The starting design is a 72-residue minibinder of three helices, set against a Mut7-C RNase domain-containing protein from Hymenobacteraceae. Its first helix supplies most of the interface, and its second covers a helix near the target's C-terminus. All structures and binding effects described here are computed, not measured in a laboratory.

Target sequence: MPPGARVEVFAHAEAPPGTEPLLPAVSPPGLPVFVVDVHLGTLARALRLLGFDTVYAQEMPDAAIAAVAEREERVVLTRDVGLLKHRKVQWGYWLRSQHTRPQLEEVIRRYDLKPWFQPFTRCTVCNGTLTEVPKEAVQERLPPKTKLYFHEFFQCASCRRVYWKGSHYDRMRTFLGQLE

Starting design: GDEDETFKNLLKIFLIILRIFLRRAVARAKREGTAKAKKMLKIDKDTARYFIEEAKDISKEDREELEKLIAQ

Modelled complex:
Amino acid sequence: MPPGARVEVFAHAEAPPGTEPLLPAVSPPGLPVFVVDVHLGTLARALRLLGFDTVYAQEMPDAAIAAVAEREERVVLTRDVGLLKHRKVQWGYWLRSQHTRPQLEEVIRRYDLKPWFQPFTRCTVCNGTLTEVPKEAVQERLPPKTKLYFHEFFQCASCRRVYWKGSHYDRMRTFLGQLE
Amino acid sequence: GDEDETFKNLLKIFLIILRIFLRRAVARAKREGTAKAKKMLKIDKDTARYFIEEAKDISKEDREELEKLIAQ
Repeated sequence: MPPGARVEVFAHAEAPPGTEPLLPAVSPPGLPVFVVDVHLGTLARALRLLGFDTVYAQEMPDAAIAAVAEREERVVLTRDVGLLKHRKVQWGYWLRSQHTRPQLEEVIRRYDLKPWFQPFTRCTVCNGTLTEVPKEAVQERLPPKTKLYFHEFFQCASCRRVYWKGSHYDRMRTFLGQLE
Repeated sequence: GDEDETFKNLLKIFLIILRIFLRRAVARAKREGTAKAKKMLKIDKDTARYFIEEAKDISKEDREELEKLIAQ
């Protein structure tokens, strides 16, 4: 693959002077994975809750975001047109809203994400994969009440945060599993 | 405890998603008017009622928006 810096130029080489900045293609082949800019942490957490691999870090400059996007073939989600114009950004989407709910709605619709929801499979904090673990493996870390009343646990393979299934989790999972 | 912190973080994010799909269910029921669309709306409203009643850490803003959607 040639450096991503040139793909948009070839596609838009004949654009008239003074037109809007050229934006990268929106959709990669297959199910997208994302990287979001530093202001979109809540959007990243929401995408992660729905099961989508989404890179986010609070202190990542544009050049680093673009490098991750190129290296890992990620869609860049941002409100910053300058980031989308970066030569390494092959796939990107310019978010219109400042608010997370409409932003998430835009992304779900644009990338047709609904058929691919896998709720509670990714850590919302760090993007790691959640795996089911036996109580014995984590019980030393549990608060006393949690240890007494809960029996099913998940742990993030990366940050090692422990999650457990309570009635609220079951209701959330049922709702998210029924979405059409 | 640790359960409370984990749940608070997940609840806030989940309520964003719940509001998206409850709003869609309201709009669909109004647009289509079918028994199926109304049944799905009722299910989604019941989920919203559950969290209003059972989740002690739901914000006043989230509660008010959910109540507004349930009323439609």

Along the binder's first helix, Phe7, Phe14, Ile17 and Phe21 meet a largely hydrophobic surface that includes the target's Leu49, Leu50, Phe117, Met172, Phe175 and Leu179, while binder Arg24 forms a salt bridge with target Glu105. From the second helix, binder Tyr50 hydrogen-bonds to target Ser167 and His168. Each step makes changes to the reference, the best design so far, and is judged against it.

Looking at T6Q/R19F, the predicted binding verdict is favorable, and the variant becomes the reference. Binder Thr6 only packs against target Tyr163; the longer Gln6 keeps that contact and reaches the backbone of target Val162 with a hydrogen bond. Binder Arg19 grazes target Arg101, a like charge, whereas Phe19 packs against it. Either change could explain the gain, and this step cannot separate them.

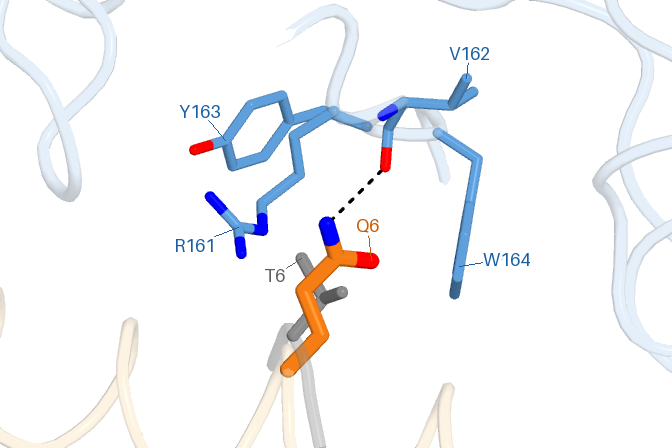
T6Q beside target Arg161, Val162, Tyr163 and Trp164, with the old side chain gray, the new one orange and target residues blue. Dashes in these pictures mark polar contacts in a single prediction; the text goes by what most predictions agree on, which may be fewer bonds.

Applied to the reference, K39A/M40Y is predicted to disfavor binding strongly. Both positions lie in the binder's second helix and have at most a glancing contact with the target's C-terminal end, before or after. Elsewhere, binder Tyr50 loses hydrogen bonds to target Ser167 and the His168 backbone, and the backbone of binder Asp46 loses one to target Arg171. The helix may have shifted, but the local contacts do not explain so large a drop.

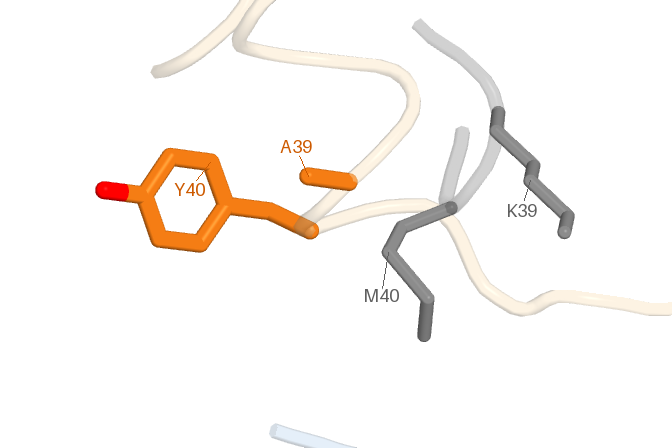
K39A/M40Y, with the old binder laid onto the new pose and no target residue near enough to draw.

The F14T/I16Y variant's predicted affinity for the target falls sharply. Binder Phe14 spans target Met172, Phe175 and Leu176, while the small, polar Thr14 reaches only Met172. Binder Tyr16 keeps the contacts of Ile16 with target Thr100 and Arg101 and adds Leu104. Losing the central ring is the likelier cause, since it leaves a hydrophobic patch poorly filled.

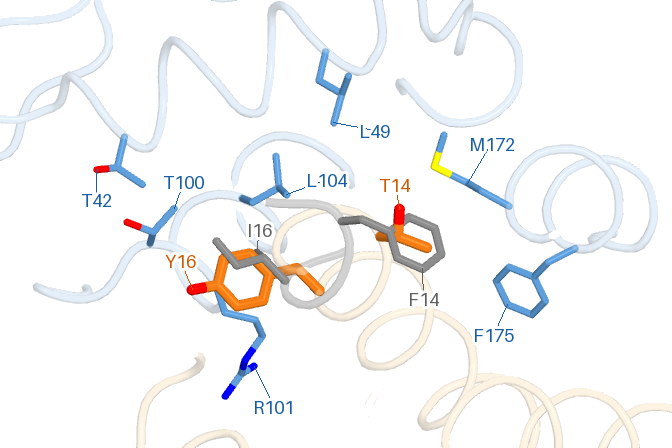
F14T/I16Y among target Thr42, Leu49, Thr100, Arg101, Leu104, Met172 and Phe175.

With F7Y/E54N on the binder, computed affinity roughly matches the reference. Binder Phe7 packs on target His168 and Met172, but Tyr7 finds no lasting contact here. Binder Glu54 only brushes His168, whereas Asn54 makes a backbone hydrogen bond to it, and binder Tyr50 loses its bond to that residue's backbone. Gains and losses may cancel.

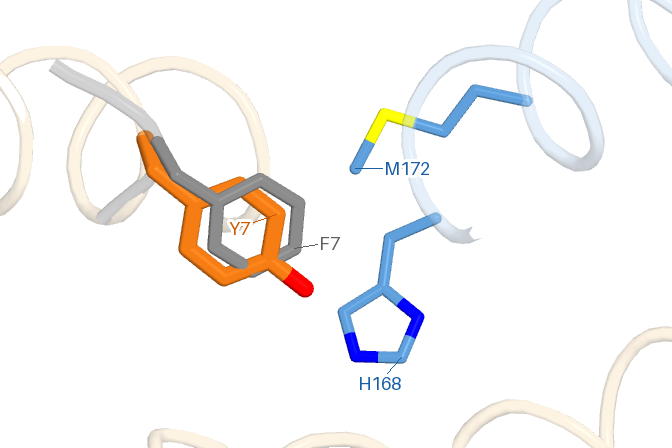
F7Y next to target His168 and Met172.

With Q6T/L10D/I16M/A55G installed, the design is predicted to be an equivalent binder. Restoring binder Thr6 removes the hydrogen bond to target Val162, suggesting that this bond is dispensable. Binder Leu10 packs on target Leu49, Phe120 and Met172; Asp10 keeps Leu49 and hydrogen-bonds to Tyr169, which may offset the cost of placing a charge there. Binder Met16 keeps the partners of Ile16, and loop position 55 stays clear of the target.

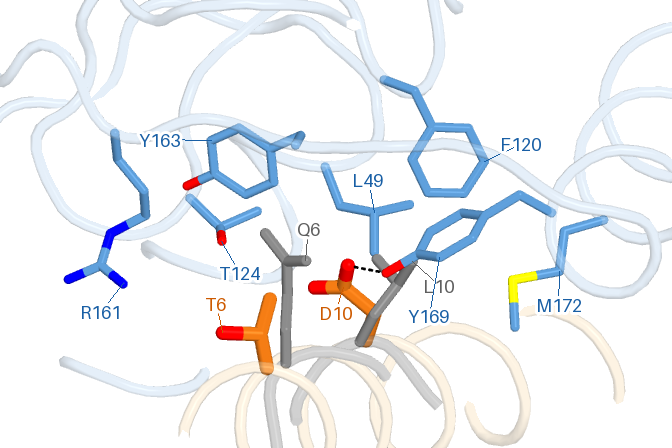
Q6T/L10D with target Leu49, Phe120, Thr124, Arg161, Tyr163, Tyr169 and Met172.

The Q6R/K36L/I43V/Y50F variant is predicted to bind much worse. It cannot be placed on the target with confidence, so only the old contacts offer clues. Binder Lys36 and Ile43 are peripheral, but Phe50 lacks the hydroxyl that lets Tyr50 hydrogen-bond, and Arg6 would bring positive charge near target Arg161. The blame cannot be assigned to one change.

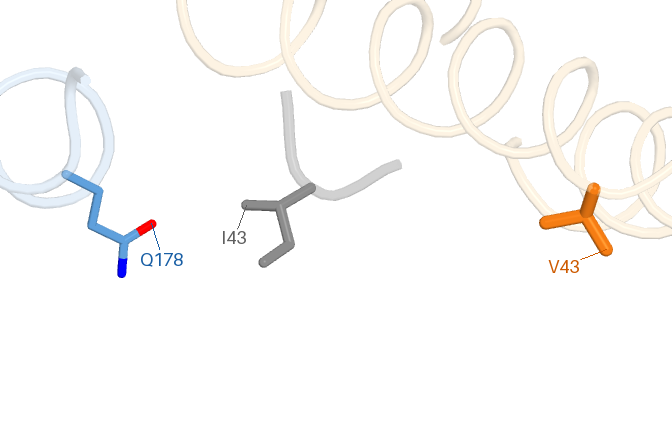
I43V near target Gln178, with the variant laid onto the earlier design's pose.

For F7W/F19W, the predicted verdict is neutral. Binder Trp7 packs on target His168 and Met172, and binder Trp19 on target Arg101, just as the phenylalanines do. Both sites appear to have room for a larger ring without rewarding it. Binder Tyr50 loses its bond to target Ser167, so that bond alone seems inessential.

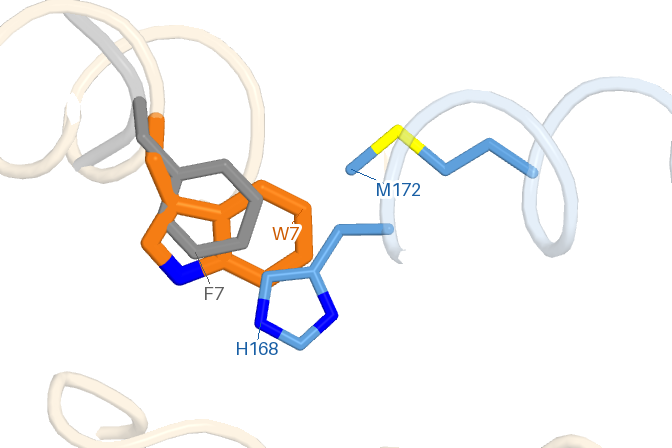
F7W against target His168 and Met172.

Applied to the reference, F7Y/R24Q/K36E/K38L heavily disfavors predicted binding, and no reliable pose emerges. A neutral Gln24 cannot form the salt bridge that binder Arg24 makes with target Glu105. Binder Glu36 would put an acid near target Glu180, while binder Lys38 has no regular partner to lose. Since F7Y was tolerated earlier, suspicion falls mainly on the other changes.

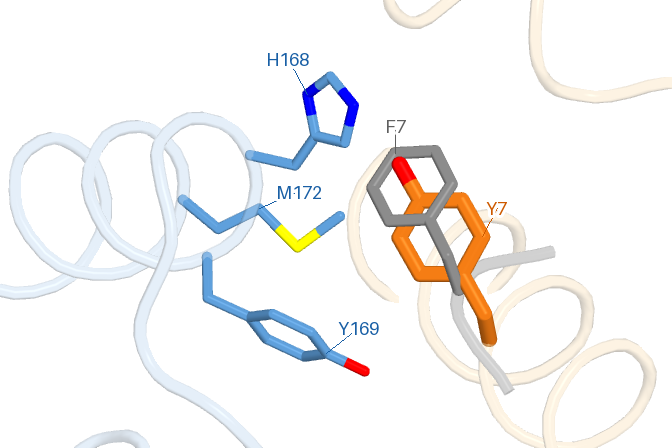
F7Y with target His168, Tyr169 and Met172.

The F21L/R24K variant's computed affinity decreases. Binder Phe21 packs on target Ile108, Lys114, Phe117 and Leu179, whereas the smaller Leu21 reaches only Phe175 and Leu179. Binder Lys24 keeps the positive charge of Arg24 but merely skims target Glu105, without a salt bridge. Substitutions that look conservative can still lack the shape or reach a site needs.

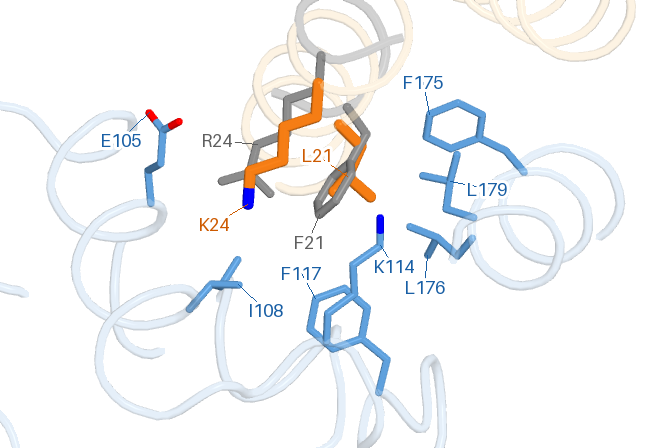
F21L/R24K among target Glu105, Ile108, Lys114, Phe117, Phe175, Leu176 and Leu179.

With E3L/I17W on the binder, predicted affinity drops far below the reference, and the binding pose is uncertain. Binder Ile17 nestles against target Leu49, Leu50 and Leu176, where tryptophan is probably too bulky. Binder Glu3 packs on target Trp164 and hydrogen-bonds to Thr146, a bond that a leucine side chain cannot make, so that change may contribute too.

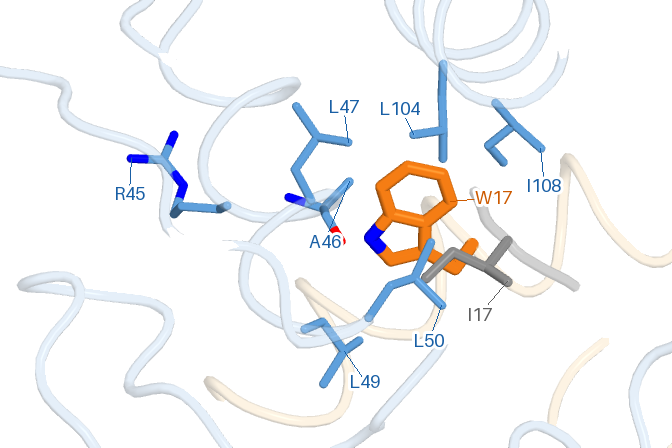
I17W near target Ala46, Leu49, Leu50, Leu104 and Ile108, with the variant laid onto the earlier design's pose.

With L10I/F19E installed, the design is expected to bind comparably. Binder Ile10 keeps target Met172 but gives up Leu49 and Phe120. Binder Glu19 still packs on target Arg101 and adds a salt bridge to it, while binder Arg24 loses its bridge to target Glu105. The new charge pair may compensate for these losses.

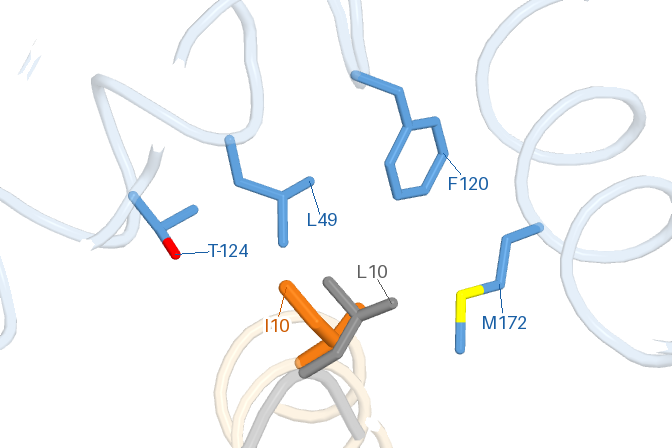
L10I with target Leu49, Phe120, Thr124 and Met172.

The D2L/Q6Y/T47N/E54S variant binds far worse in the prediction. Binder Leu2 gains packing on target Trp164, where Asp2 has no steady partner, and binder Tyr6 keeps target Tyr163 but loses the bond to Val162. Binder Asn47 still meets target Phe175, and Ser54 still grazes target His168. Binder Asp46 and Tyr50 lose hydrogen bonds to target Arg171 and His168, yet these modest differences do not clearly account for the fall.

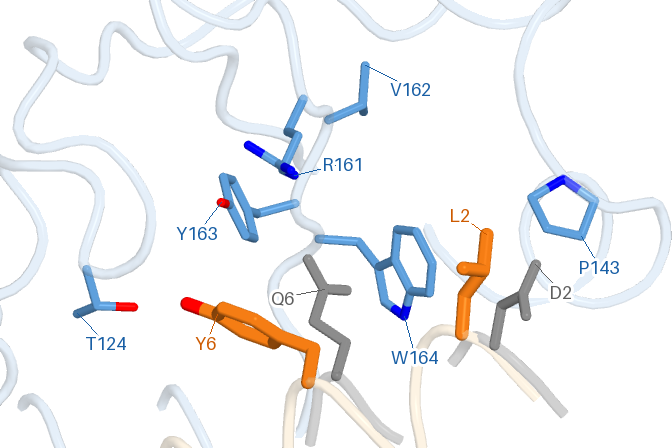
D2L/Q6Y near target Pro143, Arg161, Val162, Tyr163 and Trp164.

Turning to F7Y/N9I/I13A/E64K, the computed verdict is favorable, and this variant becomes the reference. Binder Asn9 has no lasting contact, but Ile9 packs on target Arg45 and Val125. One helical turn away, binder Ala13 keeps target Arg45 and Leu49 while giving up the contact of Ile13 with Ala46. Binder Tyr7 now adds target Tyr169 to His168 and Met172, and position 64, in the third helix, remains out of contact. The new hydrophobic packing at position 9 is a plausible source of the gain, though it is never tested alone.

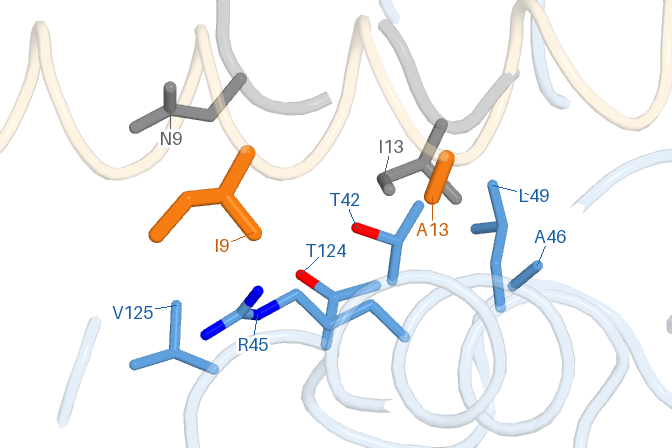
N9I/I13A beside target Thr42, Arg45, Ala46, Leu49, Thr124 and Val125.

Applied to this reference, E3D/F21Y/D44G/Y50A is predicted to disfavor binding. Binder Asp3 and Gly44 retain only faint contact with target Trp164 and Phe175, respectively, where their predecessors pack. Binder Tyr21 keeps target Leu179 but loses Phe117. Binder Ala50 keeps target Arg171 but loses the packing and hydrogen bonds of Tyr50 with Ser167 and His168. Every change thins the interface, so the cost may be shared.

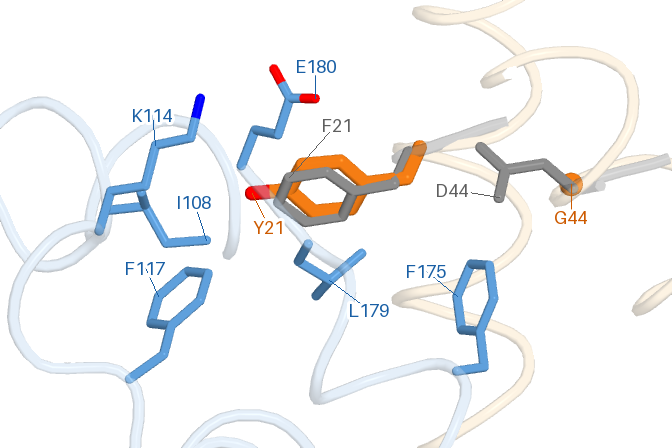
F21Y/D44G with target Ile108, Lys114, Phe117, Phe175, Leu179 and Glu180.

The Q6K/L10F/F14L/E54D variant's expected affinity falls steeply, leaving no trustworthy pose. Binder Lys6 would place a positive charge where Gln6 packs on target Arg161. Binder Phe10 may crowd the site formed by target Leu49, Phe120, Tyr169 and Met172, and binder Leu14 may underfill the patch that Phe14 covers. Binder position 54 has little contact to lose. Several causes are therefore possible.

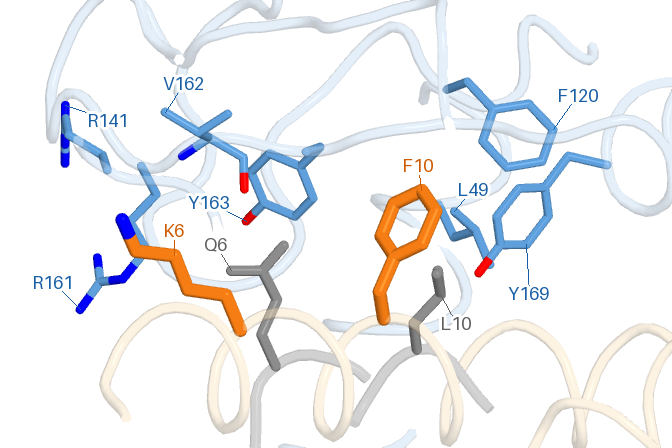
Q6K/L10F among target Leu49, Phe120, Arg161, Val162, Tyr163 and Tyr169.

The best design overall carries T6Q/R19F and F7Y/N9I/I13A/E64K. It is predicted to bind better than the start, with a confidently modelled interface.

Final design: GDEDEQYKILLKAFLIILFIFLRRAVARAKREGTAKAKKMLKIDKDTARYFIEEAKDISKEDRKELEKLIAQ

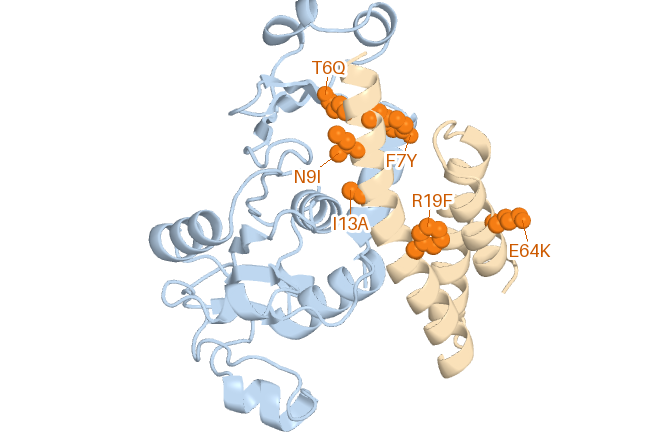
The final complex, with the target pale blue, the binder pale orange and side chains that differ from the start as orange spheres.

For this target, the predictions favor a hydrophobic face on the binder's first helix: Phe14 against target Met172, Phe175 and Leu176, Ile17 against the target's leucines, and Phe21 against target Phe117 and Leu179. They also favor binder Tyr50 at target Ser167 and His168, and binder Arg24 near target Glu105. Every variant that replaces one of these residues fares worse, although always with other changes present.

Around that core, the predictions favor binder Ile9 together with Ala13, and Gln6 together with Phe19. Binder position 7 accepts different aromatic rings, position 10 tolerates leucine, isoleucine or aspartate, and position 19 can meet target Arg101 with either a ring or an acid. They argue against shrinking binder position 14, enlarging position 17, replacing Phe21 or Tyr50 even with close relatives, and putting positive charge at position 6. Positions with little contact also deserve care, as the predicted loss from changing binder residues 39 and 40 shows.